# Fitting a nanobody to a charged patch on a hydrogenase regulator

The target, a bacterial iron-only hydrogenase system regulator, presents a site where acidic and basic side chains lie among small hydrophobic ones, spread over helix, strand and loop. Burying polar groups costs them their water, so a binder has to offer suitable partners in exchange.

Target sequence: MSQDNHYILGIHVDDRIKRASDVQQLLTDYGCNIKTRIGLHEVTGNFCAGFGLILLEMIGDADKIGELAKKLDAIEGVSIQQMVFEHP

Starting binder, a 122-residue nanobody: QVQLVESGGGSVQAGGSLRLSCAASGSTVSRLVMGWYRQAPGKQRELVAAINIYGSIKYADFVKGRFTISRDNAKNTVYLQMNSLKPEDTAVYYCKAKKVNDNLTVPSPRYWGQGTQVTVSS

Predicted structure:
Amino acid sequence: MSQDNHYILGIHVDDRIKRASDVQQLLTDYGCNIKTRIGLHEVTGNFCAGFGLILLEMIGDADKIGELAKKLDAIEGVSIQQMVFEHP
Amino acid sequence: QVQLVESGGGSVQAGGSLRLSCAASGSTVSRLVMGWYRQAPGKQRELVAAINIYGSIKYADFVKGRFTISRDNAKNTVYLQMNSLKPEDTAVYYCKAKKVNDNLTVPSPRYWGQGTQVTVSS
């Protein structure tokens, strides 16, 4: 039985560049590959920070997961990092 | 290692035009997320325009159709055509590149040019 790796994507978005809608569109396009989404932001005395952090637990085809990550990384103002945990 | 060299800056009257060039070496511009930023004295550097490896383009709101970013893969160069220049466009303009890499366990490397001065007099 093939075991799927656990993929976690960290997405840092600089809200000052107004790329949140581009990120949201990609997440919608790859919705079938996203098991869990957690949105984080820093509170600085109002309800908005100058950046956003999104954590994704991914599922499905590793090629699709990689495709999403590269498309997100290609957006100016967006930084991506990936963690991969292998199953024994 | 990616190197970026800006050119095309100078002084113009309000309403005038300039074309900035950013020549890249060490990687093809087709594999780079390229952007133009500007910084006026005492201000933070701000995005002007960006073009990604897929050809998608983003402009800052203050551009309002006056500037156009383009990419010439044959010359390995990205341009910023600036029309209808205003005195408030006076700044040092910087070219930035982000190399989309295959290893996503570290941040993609980013590179900056040294900048070219744009001065718009009224």
């Amino acid at each position: 039985m093939s075991q799927d790796n656990h993929y976690i994507l960290g997405i840092h978005v600089d809200d000052r560049i107004k790329r949140a809608s581009d990120v949201q569109q990609l997440l919608t396009d790859y919705g079938c590959n996203i098991k869990t989404r957690i949105g984080l932001h820093e509170v600085t005395g109002n309800f908005c920070a100058g950046f956003g952090l999104i954590l994704l637990e991914m599922i499905g085809d590793a090629d699709k997961i990689g495709e999403l990550a590269k498309k997100l990384d290609a957006i100016e103002g967006v930084s991506i990092q990936q963690m991969v945990f292998e199953h024994p | 290692q990616v190197q970026l060299v800006e050119s095309g800056g100078g002084s113009v009257q309000a309403g005038g035009s300039l074309r900035l060039s950013c020549a890249a070496s060490g990687s093809t511009v087709s594999r780079l997320v390229m952007g133009w930023y500007r910084q006026a004295p005492g201000k933070q550097r701000e995005l002007v325009a960006a073009i990604n490896i897929y050809g998608s383009i983003k402009y800052a709101d203050f551009v309002k159709g006056r500037f156009t970013i383009s990419r010439d893969n044959a010359k390995n160069t990205v341009y910023l055509q600036m029309n209808s220049l205003k005195p408030e466009d006076t700044a040092v303009y910087y070219c930035k590149a982000k190399k989309v890499n295959d290893n996503l366990t570290v941040p993609s490397p980013r590179y900056w040019g040294q900048g070219t001065q744009v001065t718009v007099s009224s």

Residues are numbered sequentially along each chain, without an antibody numbering scheme. Every structure and binding outcome here is computed, and nothing is measured. Each mutant is compared with the parent, the best design so far, and every substitution is in the binder. The first parent has no reliable placement on the target.

## CDR2 and its neighbouring loops

The takeaway for N52H, in CDR2: predicted binding deteriorates. Neither this mutant nor the parent docks convincingly, so there are no trustworthy contacts to explain the difference.

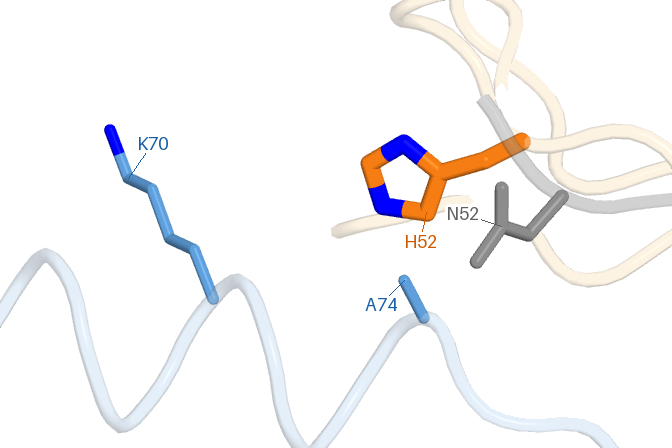
N52H near target K70 and A74, with the old side chain gray, the new one orange and target residues blue. In every panel, a dashed line is a polar contact in that particular model; the text goes by what most predictions agree on, which may be fewer bonds.

Once N52H and K58D in CDR2 and P107R in CDR3 are made together, the modelled interaction is strengthened, and a defined pose appears. H52 lies against target I75 and E76 and hydrogen-bonds to the E76 backbone. D58 rests against target K18 and R19, forming a salt bridge with R19, where the original lysine would presumably be repelled. R107 hydrogen-bonds to target S79 and leans on Q81. Histidine alone does not help, but the credit cannot be divided further here. This mutant becomes the parent.

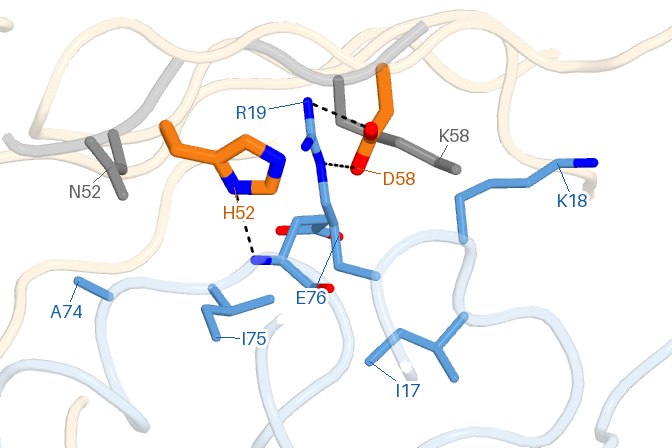
N52H and K58D beside target K18, R19, I75 and E76.

The short version for Y59T in CDR2 with S108W and R110K in CDR3: much worse predicted binding. In the parent, Y59 grazes target K18, S108 hydrogen-bonds to target D73, and R110 to target S79. The mutant has no dependable pose. A bulky tryptophan replacing a small hydroxyl is a plausible cause, though the other substitutions may contribute.

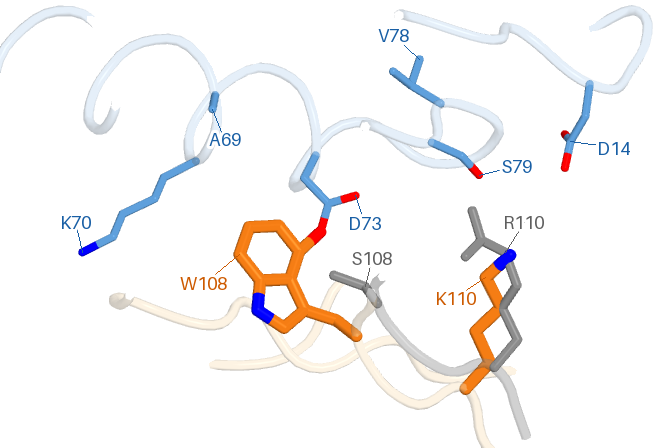
S108W and R110K near target D73, V78 and S79.

For V33L, in CDR1, the takeaway is that predicted binding deteriorates sharply. V33 sits against target A74 and E76, whereas the leucine mutant finds no settled placement. Both residues are hydrophobic, which suggests that the longer, differently branched leucine does not fit the space.

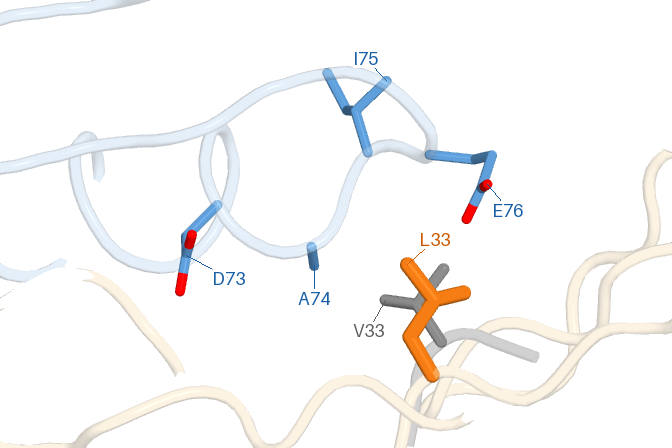
V33L beside target A74 and E76.

With Y54N in CDR2 and V106L in CDR3 in place, the computed interaction is strengthened. Y54 only brushes target A74, and N54, V106 and L106 have no consistent target partner. The binder also gives up the packing of I53 on target A74 and of T105 on target Q82. These contacts do not explain the gain. Both substitutions pass into the new parent.

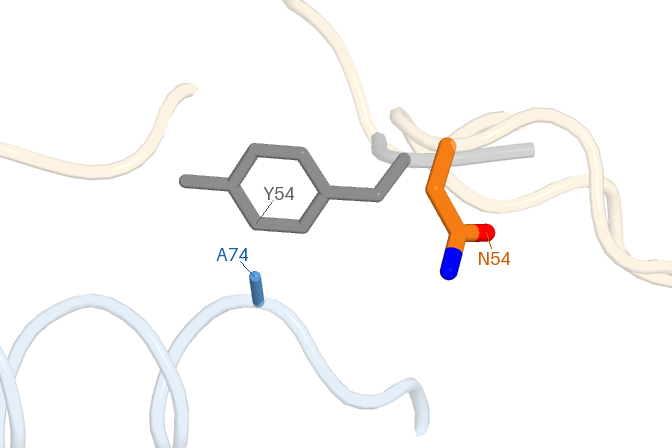
Y54N near target A74.

## The target's basic loop, helix and strand

In short, H52F with S108T is expected to bind much worse. The parent's H52 nestles among target R19, I75 and E76 and bonds to the E76 backbone, while S108 bonds to target D73. The mutant cannot be placed reliably. Phenylalanine keeps a ring but lacks hydrogen-bonding atoms, and threonine keeps a hydroxyl but adds a methyl that could crowd it. Either might be responsible.

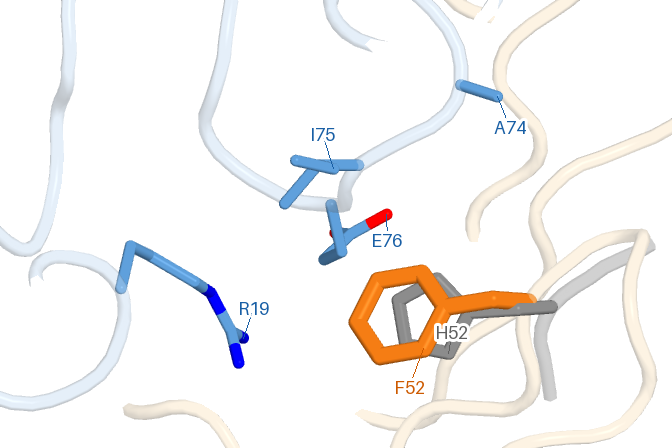
H52F among target R19, A74, I75 and E76.

The takeaway for S56I and Y59S in CDR2 with L104G in CDR3: modelled binding deteriorates greatly. In the parent, S56 hydrogen-bonds to target R19 and Y59 skims K18. L104 packs against target A69, K70, D73 and I80, and pairs backbone to backbone with Q82. No clear pose survives. Glycine removes a side chain that spans helix and strand, and isoleucine removes a hydroxyl, so there is more than one likely cost.

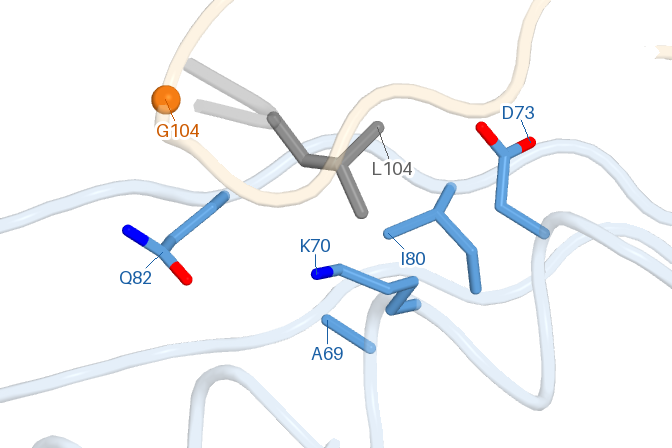
L104G among target A69, K70, D73, I80 and Q82.

Once D58S is made, the predicted interaction is undermined. The aspartate's salt bridge to target R19 and packing on K18 and R19 shrink to a glancing touch of R19. Binder I53 regains contact with target A74, without making up the loss. This single substitution suggests that negative charge matters here, beyond simply being polar.

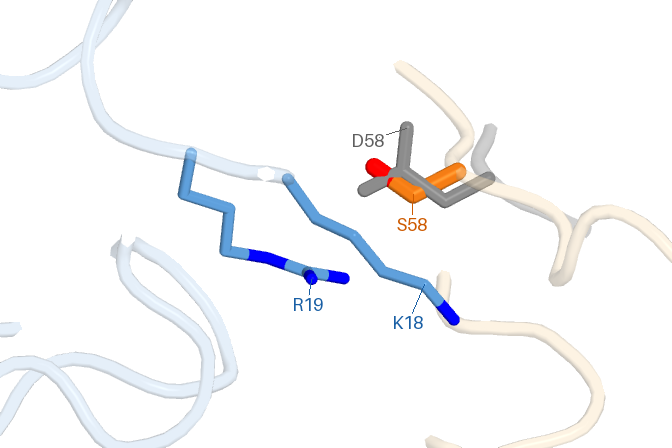
D58S beside target K18 and R19.

The short version for D58F with K96I and N101I in CDR3: binding is predicted to be far weaker. The parent has salt bridges from D58 to target R19 and from K96 to target E76, while N101 only grazes target K70 and D73. The mutant lacks a credible pose. Replacing two charged partners with hydrophobic groups probably leaves the target's charges unsatisfied.

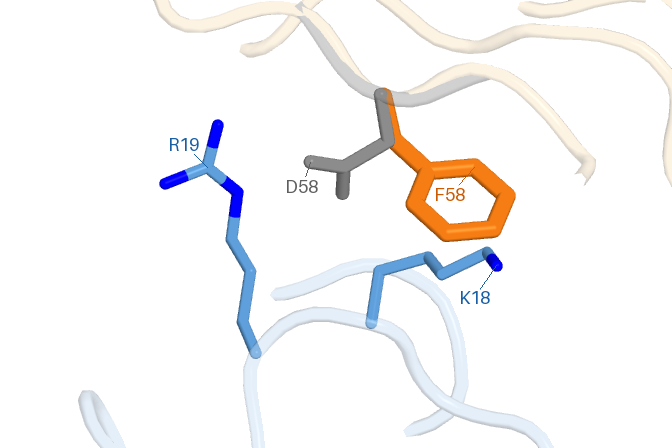
D58F near target K18 and R19, with the mutant laid onto the parent's pose.

For D58S with R107G, the upshot is that computed binding deteriorates severely. The parent's D58 pairs with target R19 and its R107 lies along target Q81, but the mutant has no firm placement. D58S alone keeps a pose on this same parent, so R107G accounts for the further drop, perhaps through lost packing or a floppier CDR3.

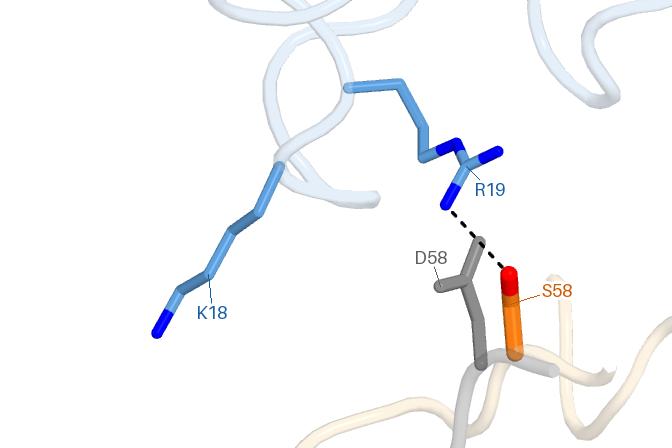
D58S near target K18 and R19.

After S56W, R107W and R110P, the modelled interaction is badly undermined. The parent's bond from S56 to target R19, packing of R107 on Q81 and light touch of R110 on V78 and S79 give way to an uncertain pose. Two large rings and a backbone-restricting proline arrive together, and their effects cannot be separated.

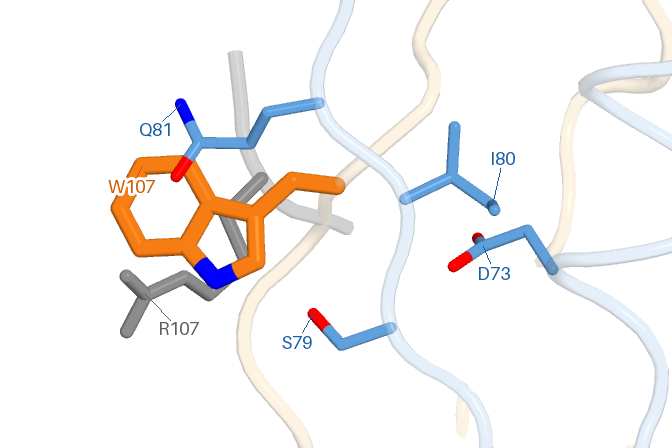
R107W near target S79, I80 and Q81, with the mutant superposed on the parent's pose.

Briefly, N101P is predicted to bind much worse. N101 makes only marginal contact with target K70 and D73, yet the mutant no longer docks convincingly. Proline restricts the backbone and removes its amide hydrogen, so it may distort the loop that carries L104.

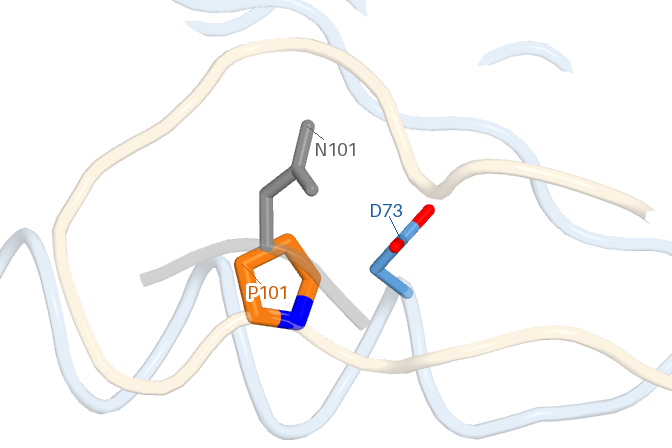
N101P near target D73, with the mutant laid onto the parent's pose.

## The CDR2 and CDR3 sides of the interface

The takeaway for N54E: predicted binding improves greatly. N54 has no lasting target contact, whereas E54 forms a salt bridge with target R19. Glutamate offers the arginine a negative charge that neither tyrosine nor asparagine has, which probably explains the gain. Elsewhere, binder R110 gains a hydrogen bond to the target V78 backbone, and binder V100 leaves target K70. This mutant becomes the parent.

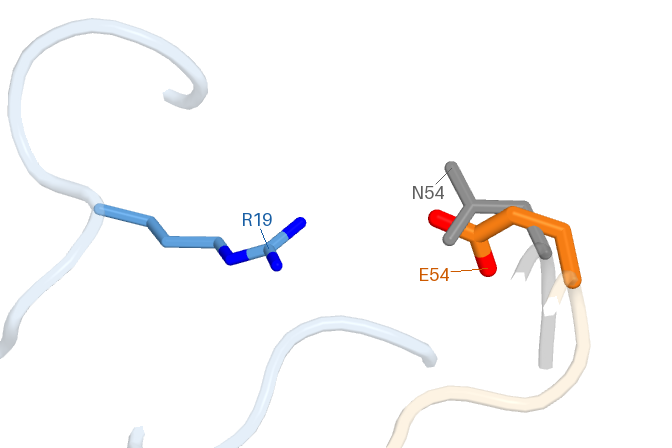
N54E beside target R19.

Once H52N restores the starting residue, the computed interaction is undermined. Asparagine keeps the packing on target I75 and the bond to the E76 backbone, but loses histidine's packing on R19 and E76 and its hydrogen bond to R19. The E54 salt bridge, S56 hydrogen bond and D58 packing with R19 also disappear. New contacts from binder I53 to target A74, K98 to D73 and V100 to K70 do not compensate. Histidine seems to organize the cluster around R19, a role that needs the right neighbours and could explain why it does not help the starting design alone.

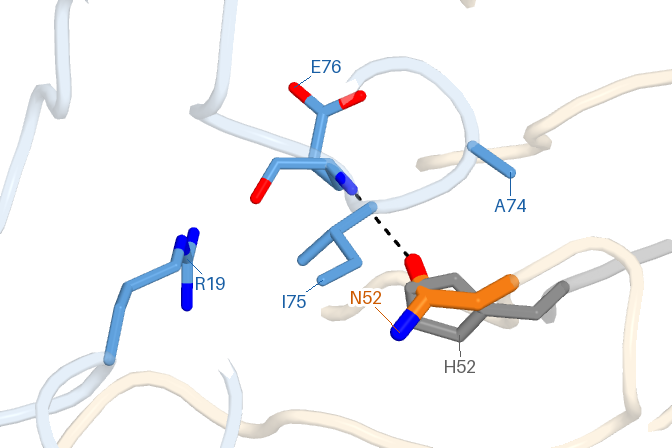
H52N among target R19, A74, I75 and E76.

The short version for T105L with R110L, both in CDR3: much poorer expected binding. T105 skims target Q81, Q82 and V84, while L105 skims only Q82. L110 cannot replace the arginine's bond to the target V78 backbone and finds no stable partner. Binder L104 also loses its packing on target K70, D73 and I80, suggesting that one or both substitutions shift the loop.

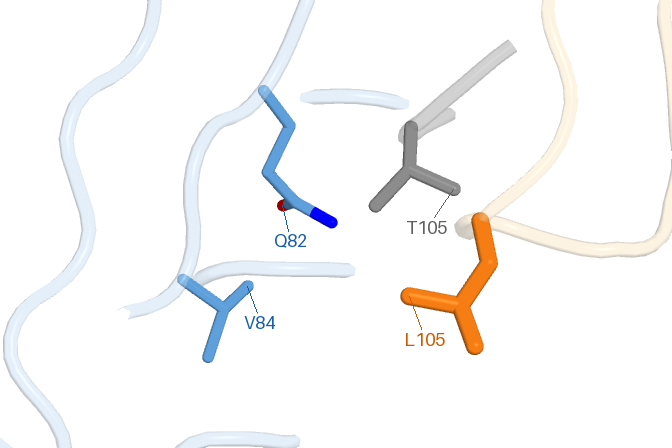
T105L near target Q82 and V84.

For S56Q with R107S, the takeaway is that modelled binding deteriorates steeply. In the parent, S56 bonds to target R19, and R107 bonds to S79 while resting on Q81. The mutant has no reliable pose. Both replacements are polar, but glutamine may be too long for one spot, or serine too short for the other.

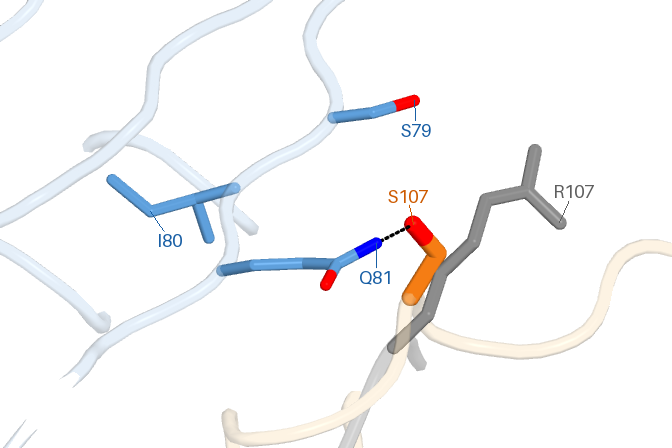
R107S near target S79, I80 and Q81.

## The whole interface

The best design is the N54E mutant, which differs from the start by N52H, Y54E, K58D, V106L and P107R. It is predicted to bind far better than the start, although confidence in its interface is only moderate.

Final sequence: QVQLVESGGGSVQAGGSLRLSCAASGSTVSRLVMGWYRQAPGKQRELVAAIHIEGSIDYADFVKGRFTISRDNAKNTVYLQMNSLKPEDTAVYYCKAKKVNDNLTLRSPRYWGQGTQVTVSS

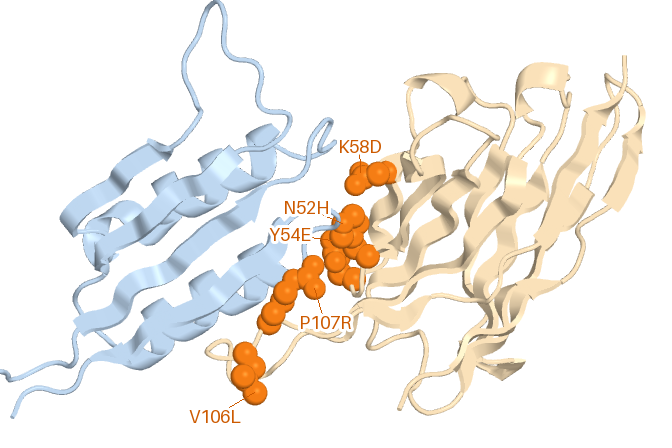
The final complex, with the target pale blue, the binder pale orange and side chains that differ from the start shown as orange spheres.

The predictions favor an acidic, hydrogen-bonding CDR2 around target R19: E54 and D58 for salt bridges, H52 to link R19 with I75 and E76, and a small hydroxyl at 56. Single substitutions support the first three most directly. Target E76 is met by binder K96 and framework Y37, with compact V33 alongside, and target K18 by framework D61.

In CDR3, the models favor hydrophobic L104 between the target's helix and strand, long R107 at target S79 and Q81, and hydrogen-bond donors at 108 and 110 for target D73 and the V78 backbone. These preferences are less certain because they come from combined substitutions. Binder K98 also bonds to the target backbone and D102 pairs with target K70, though neither is varied.

The predictions argue against removing the acid at 58, enlarging V33 to leucine, placing proline at 101, or trading polar partners of this charged surface for hydrophobic bulk.